Q: The target is a DUF2795 domain-containing protein from a Thermoleophilaceae bacterium: MVQETPLEIVTKYAQGLYWPMDKPIALQELQRRGAPEEVLQIIRDMPQERITGPHQIQNALRQHPLKKYPTWSTHRA

The starting nanobody, numbered sequentially rather than by an antibody scheme, is: QVQLQESGGGLVQAGGSLRLSCAASERILDFFGIGWFRQGPGKEREFAAAIFPKVDYTYYADSVKGRFTISRDNDKNTVYLQMNSLKPDDTAVYYCAAQRSPSGYRTDDPRNWDYWGQGTQVTVSS

A: Every structure and binding outcome here is computed, and none comes from experiment.

Q: What does Y59I/T107S do to the nanobody?

A: It ranks far worse than the starting design. In the binder, Tyr59 of CDR2 and Thr107 of CDR3 both hydrogen-bond to the target's Asp22, and Tyr59 also lies against Pro24 and Glu49. Isoleucine has no ring or hydroxyl, while serine lacks threonine's methyl. Either loss could matter, but the variant has no reliable pose to show which.

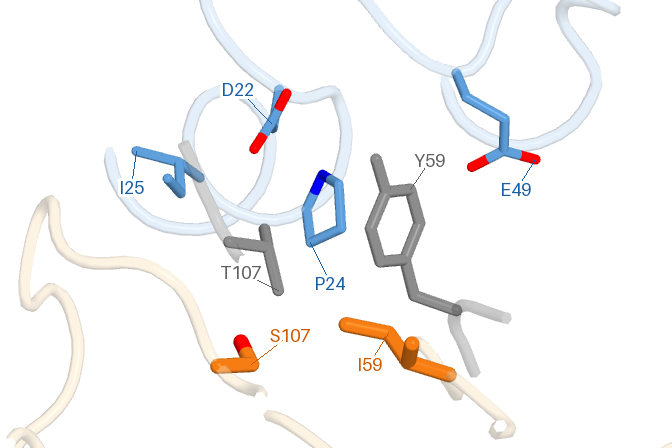
Y59I/T107S near the target's Asp22, Pro24, Ile25 and Glu49, with old side chains in gray, new ones in orange and target residues in blue. The close-ups each come from a single predicted structure, whose polar contacts are dashed; the text follows the consensus of the predictions, so the two can differ.

Q: How about Y57F/Y59F, which keeps both CDR2 rings?

A: Predicted affinity is much lower, and the binder's placement becomes uncertain. Tyr57 hydrogen-bonds to the target's Lys23 and rests against it, Pro24, Leu27 and Arg44. Phenylalanine removes the hydroxyl here and at position 59, suggesting that at least one of these sites needs a polar tip on its ring.

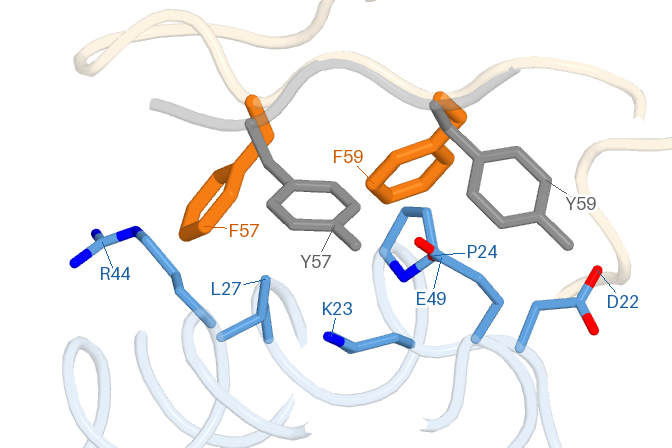
Y57F/Y59F laid onto the starting pose, beside target residues Asp22, Lys23, Pro24, Leu27, Arg44 and Glu49.

Q: And Y57Q by itself?

A: This is predicted to weaken binding greatly, with no dependable pose. Glutamine can hydrogen-bond, but it probably cannot replace the broad, flat face that Tyr57 presents to the target's Pro24 and Leu27 and the long side chains of Lys23 and Arg44.

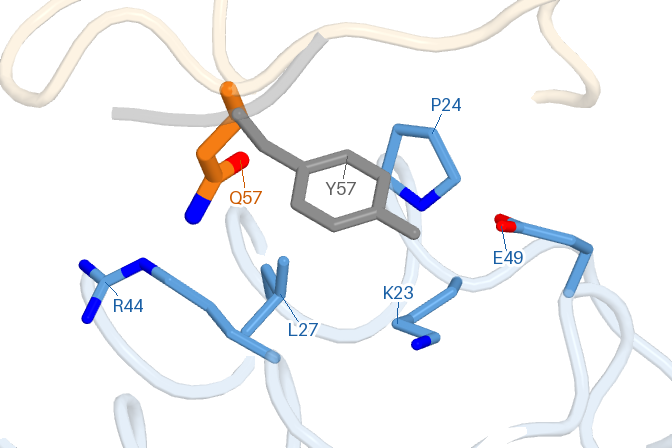
Y57Q overlaid on the starting pose, with the target's Lys23, Pro24, Leu27, Arg44 and Glu49.

Q: In CDR3, what comes of R106G/D108N?

A: The variant ranks far worse. The binder's Arg106 forms a salt bridge with the target's Asp22 and leans on Arg50 despite their shared positive charge, while Asp108 only grazes Asp22. Glycine gives up the arginine's contacts and may loosen the loop. No clear pose emerges, and the asparagine's share of the effect is unknown.

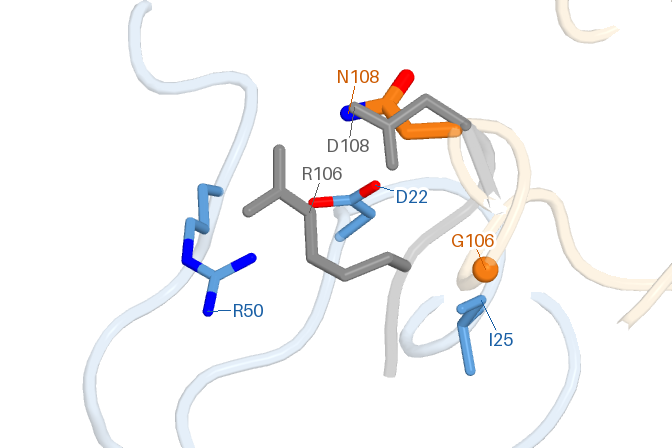
R106G/D108N placed on the starting pose, near Asp22, Ile25 and Arg50 of the target.

Q: What happens with Y105S/R106T?

A: Predicted affinity drops sharply, and the complex is poorly defined. The binder's Tyr105 sits against the target's Tyr18 and Met21 and makes a backbone-to-backbone hydrogen bond with Asp22. Serine could keep that bond, but the pair removes both a ring and the Arg106 salt bridge, so neither mutation can be singled out.

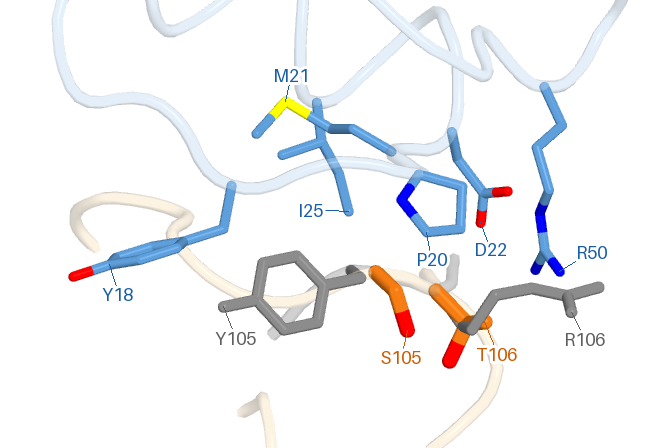
Y105S/R106T with the target's Tyr18, Pro20, Met21, Asp22, Ile25 and Arg50.

Q: How does D108Y fare?

A: It ranks far worse and yields no trustworthy pose. The binder's Asp108 hardly reaches the target's Asp22, so lost contacts do not explain this. A bulky ring may crowd the site or reshape CDR3.

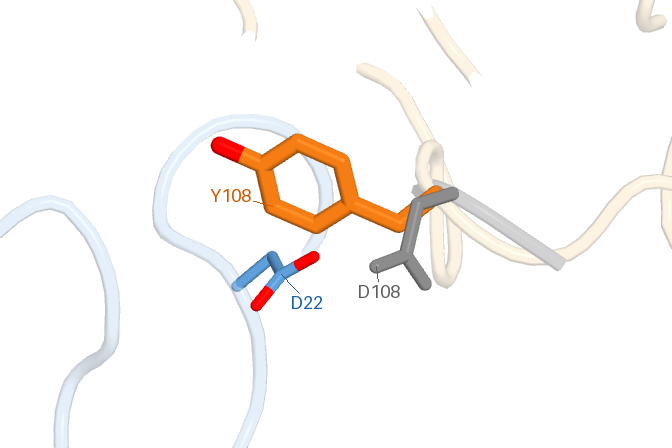
D108Y superimposed on the starting pose, next to the target's Asp22.

Q: What about I34V, in CDR1?

A: Predicted affinity is higher, and this variant becomes the template, the design that further mutations build on. Neither isoleucine nor valine makes steady contact with the target, so trimming one carbon presumably acts by shifting the loops. The binder's Phe32 now meets the target's Pro24 and Gln28, and Val55 reaches Pro24. In exchange, Val55 stops packing on Gln31, Tyr59 on Pro24 and Tyr105 on Tyr18.

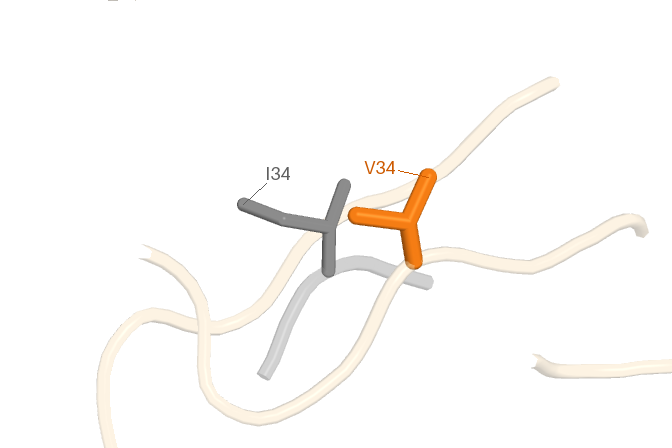
I34V in the binder, with no target residue close enough to draw.

Q: On that template, what does Y105S/D109P do?

A: It is predicted to weaken binding severely, leaving the pose unresolved. The binder's Tyr105 now only brushes the target's Pro20, Asp22, Ile25 and Arg50, and Asp109 has no steady contact, so there is little direct contact to lose. Proline restricts the backbone and might distort CDR3, though its effect is not isolated.

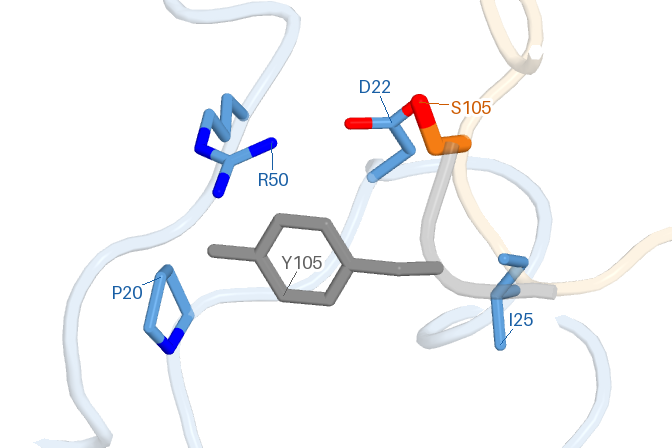
Y105S from this variant, laid onto the template's pose near the target's Pro20, Asp22, Ile25 and Arg50.

Q: What is the result of T107V alone?

A: It ranks far worse, with no convincing placement. The binder's Thr107 hydrogen-bonds to the target's Asp22 through both backbone and side chain, and touches Ile25. Valine has nearly the same shape but no hydroxyl, so this particular template seems to rely on the side-chain bond.

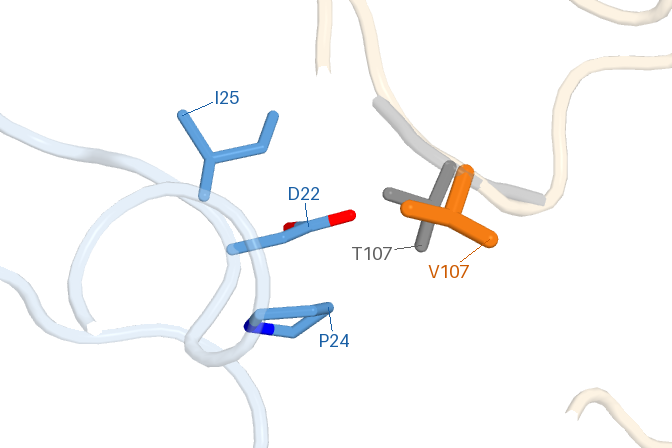
T107V overlaid on the template's pose, with target residues Asp22, Pro24 and Ile25.

Q: And the combination Y105S/T107V?

A: Predicted affinity is again much lower, without a reliable pose. Valine alone already has that effect on this template, and exchanging the lightly touching Tyr105 for serine does not make up for the hydroxyl lost beside the target's Asp22.

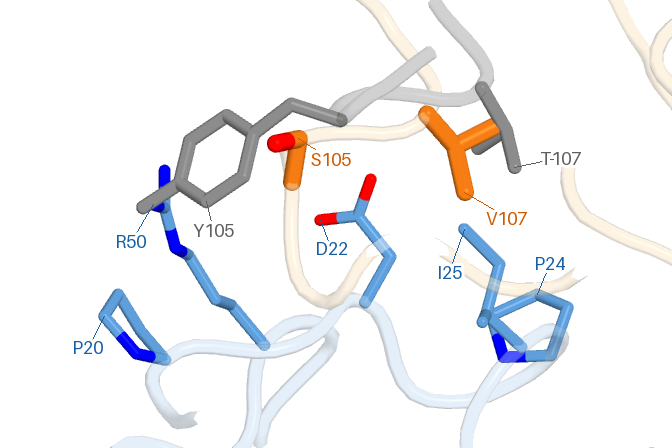
Y105S/T107V near the target's Pro20, Asp22, Pro24, Ile25 and Arg50.

Q: Where does P102R land?

A: It ranks far below the template, and its position on the target is unclear. The binder's Pro102, in CDR3, rests against the target's Gln28. A long, charged arginine may fit that spot poorly, and the loop may also miss proline's rigidity.

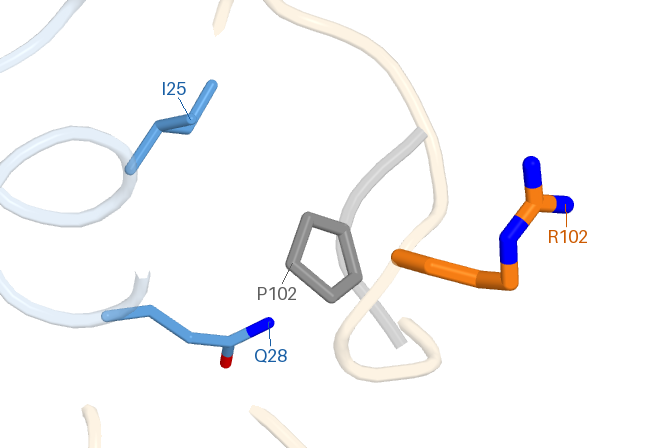
P102R placed on the template's pose, beside the target's Ile25 and Gln28.

Q: What does F32Y/T107I give?

A: Binding is predicted to weaken greatly, with no well-defined complex. Tyrosine adds a hydroxyl where the binder's Phe32 meets the target's Pro24 and Gln28. Isoleucine, like valine, removes the hydroxyl that bonds to Asp22. That may be enough on this template, so the tyrosine cannot be judged separately.

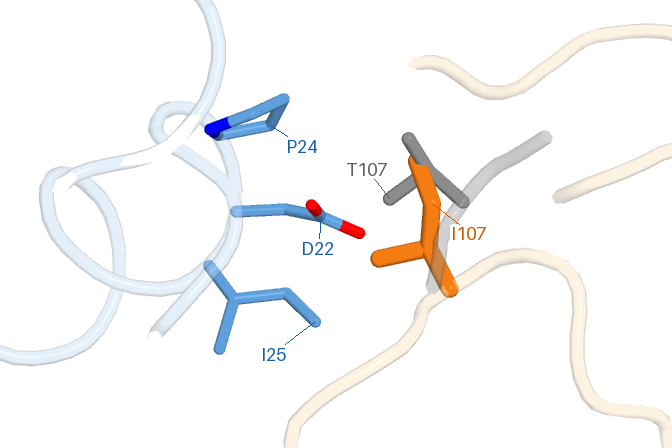
T107I from this variant, with Asp22, Pro24 and Ile25 of the target.

Q: How does D30S/Y105S compare?

A: It ranks better and becomes the template. Where Tyr105 only skimmed the surface, the binder's Ser105 sits against the target's Met21, pairs backbones with Asp22 and makes a backbone hydrogen bond to Arg50. Position 30, in CDR1, has no steady contact before or after. The binder's Val55 leaves Pro24, and its Lys65 loses a salt bridge to the target's Glu49.

A small side chain may let CDR3 settle closer. Yet Y105S also appears in variants that rank far worse, so its companion mutation seems to matter, and the credit belongs to the pair.

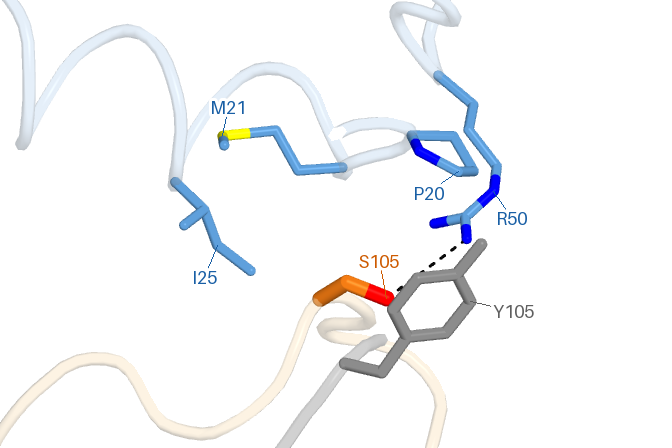
Y105S from this variant, among the target's Pro20, Met21, Ile25 and Arg50.

Q: From there, what does T107V/N112F do?

A: Predicted affinity is far lower. The binder's Val107 keeps the backbone hydrogen bond to the target's Asp22 and loses the side-chain one, while its packing extends from Asp22 to Pro24 and Ile25. Position 112, in CDR3, makes no steady contact as either residue. The lost bond or an indirect effect of phenylalanine could be responsible, and the contacts do not settle which.

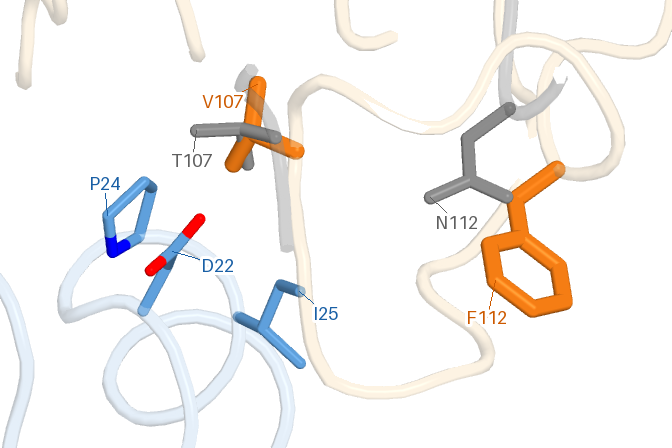
T107V/N112F, shown with the target's Asp22, Pro24 and Ile25.

Q: Back in CDR2, what about F52H/Y57W?

A: This variant ranks far worse and has no credible pose. The binder's Phe52 lies on the target's Pro24, and Tyr57 now hydrogen-bonds to Glu49 as well as Lys23. Histidine is more polar than phenylalanine, while tryptophan is larger than tyrosine and lacks its hydroxyl. Aromatic character alone seems insufficient at one or both positions.

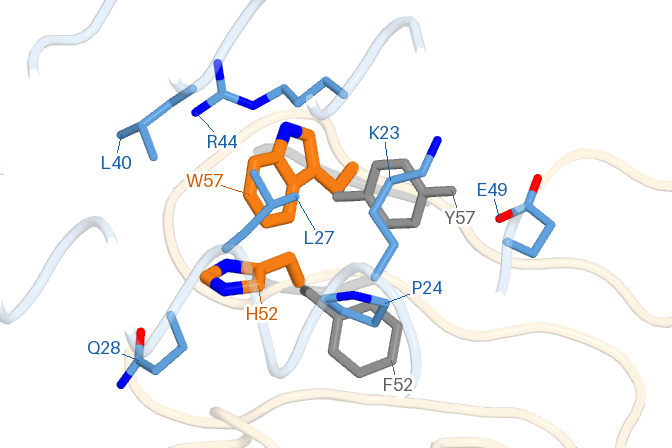
F52H/Y57W laid onto the template's pose, with the target's Lys23, Pro24, Leu27, Gln28, Leu40, Arg44 and Glu49.

Q: What is the outcome for F32L/R106I?

A: It is predicted to weaken binding. The binder's Phe32 has no steady contact in this template, whereas Leu32 touches the target's Gln28 and makes a backbone hydrogen bond to it. However, Ile106 only grazes Asp22 and Arg50, Ser105 loses its backbone bond to Arg50, and Pro102 leaves Gln28. Arginine's packing on Arg50 may be worth more than the charge repulsion costs, though both mutations could contribute.

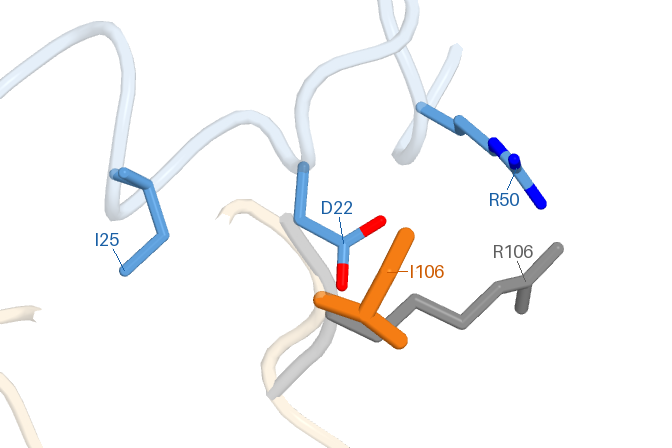
R106I from this variant, near the target's Asp22, Ile25 and Arg50.

Q: And L29S/T107V?

A: Predicted affinity is higher, making this the template. The binder's Val107 again keeps its backbone bond to the target's Asp22 and trades the side-chain bond for nonpolar contact with Pro24 and Ile25. Position 29, in CDR1, has no steady contact as leucine or serine.

Valine makes these same contacts alongside N112F, so they cannot explain the opposite outcomes. Threonine's hydroxyl is evidently dispensable in some settings, perhaps because residues away from the interface alter how the loops sit.

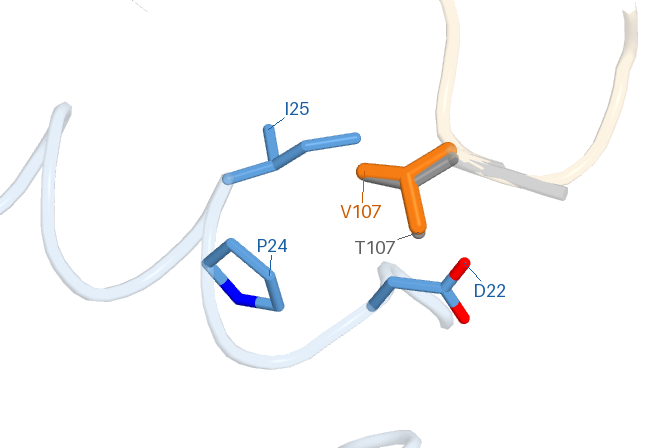
T107V from this variant, against the target's Asp22, Pro24 and Ile25.

Q: What does F32L/F52Y change?

A: It ranks about the same, so the template stays. The binder's Phe32, now lying against the target's Pro24, Ile25 and Gln28, gives way to a leucine with a backbone hydrogen bond to Gln28. Tyr52 covers Pro24 as Phe52 does. Val55 gains contact with Gln31, while Pro102 leaves Gln28 and Ser105 loses a hydrogen bond to Arg50. These gains and losses plausibly cancel.

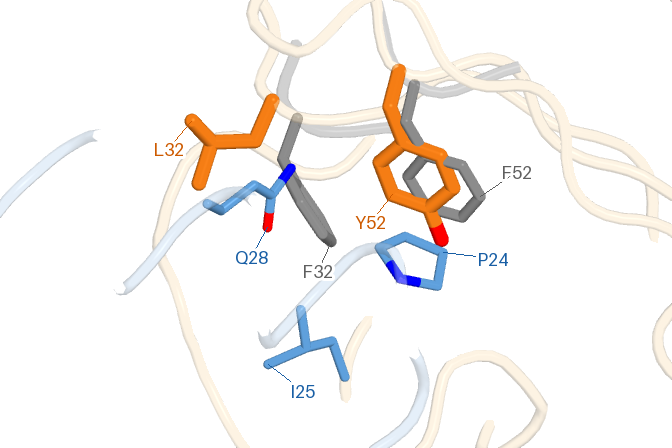
F32L/F52Y beside the target's Pro24, Ile25 and Gln28.

Q: Which design is best overall?

A: The one carrying L29S/D30S/I34V/Y105S/T107V ranks far better than the start, with moderate confidence in its predicted interface. Its sequence is: QVQLQESGGGLVQAGGSLRLSCAASERISSFFGVGWFRQGPGKEREFAAAIFPKVDYTYYADSVKGRFTISRDNDKNTVYLQMNSLKPDDTAVYYCAAQRSPSGSRVDDPRNWDYWGQGTQVTVSS

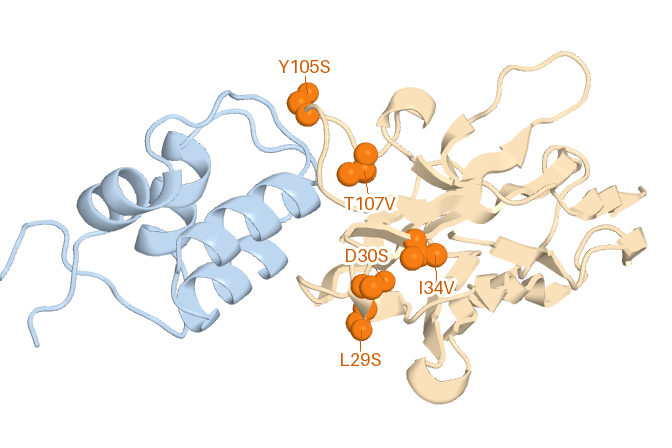
The final complex, with the target in pale blue, the binder in pale orange and side chains that differ from the start as orange spheres.

Q: What does this target want from a binder?

A: The predictions favor covering the target's stretch from Met21 to Gln28 with nonpolar surface and backbone hydrogen bonds. In CDR2, they favor Tyr57, with its ring on Pro24 and Leu27 and its hydrogen bonds to Lys23 and Glu49. Beside it belong Tyr59 and a ring at 52, where tyrosine is tolerated alongside Leu32. The backbones of the binder's Lys54 and Val55 hold the target's Gln31 and Arg44.

In CDR3, the favored arrangement has Pro102 against Gln28, a small Ser105 and Arg106 against Arg50, and backbone bonds from positions 105 and 107 to Asp22. Val107 and CDR1's Phe32 cover Pro24 and Ile25. Ser105 and Val107 come out ahead only together with CDR1 mutations, so they are best kept with Ser29, Ser30 and Val34.

The predictions argue against Y57Q, P102R and D108Y, and against T107V without supporting changes. They also disfavor every pair that replaces Tyr57, Tyr59 or Arg106. Even positions with little target contact call for care, since every improvement here includes a mutation at one.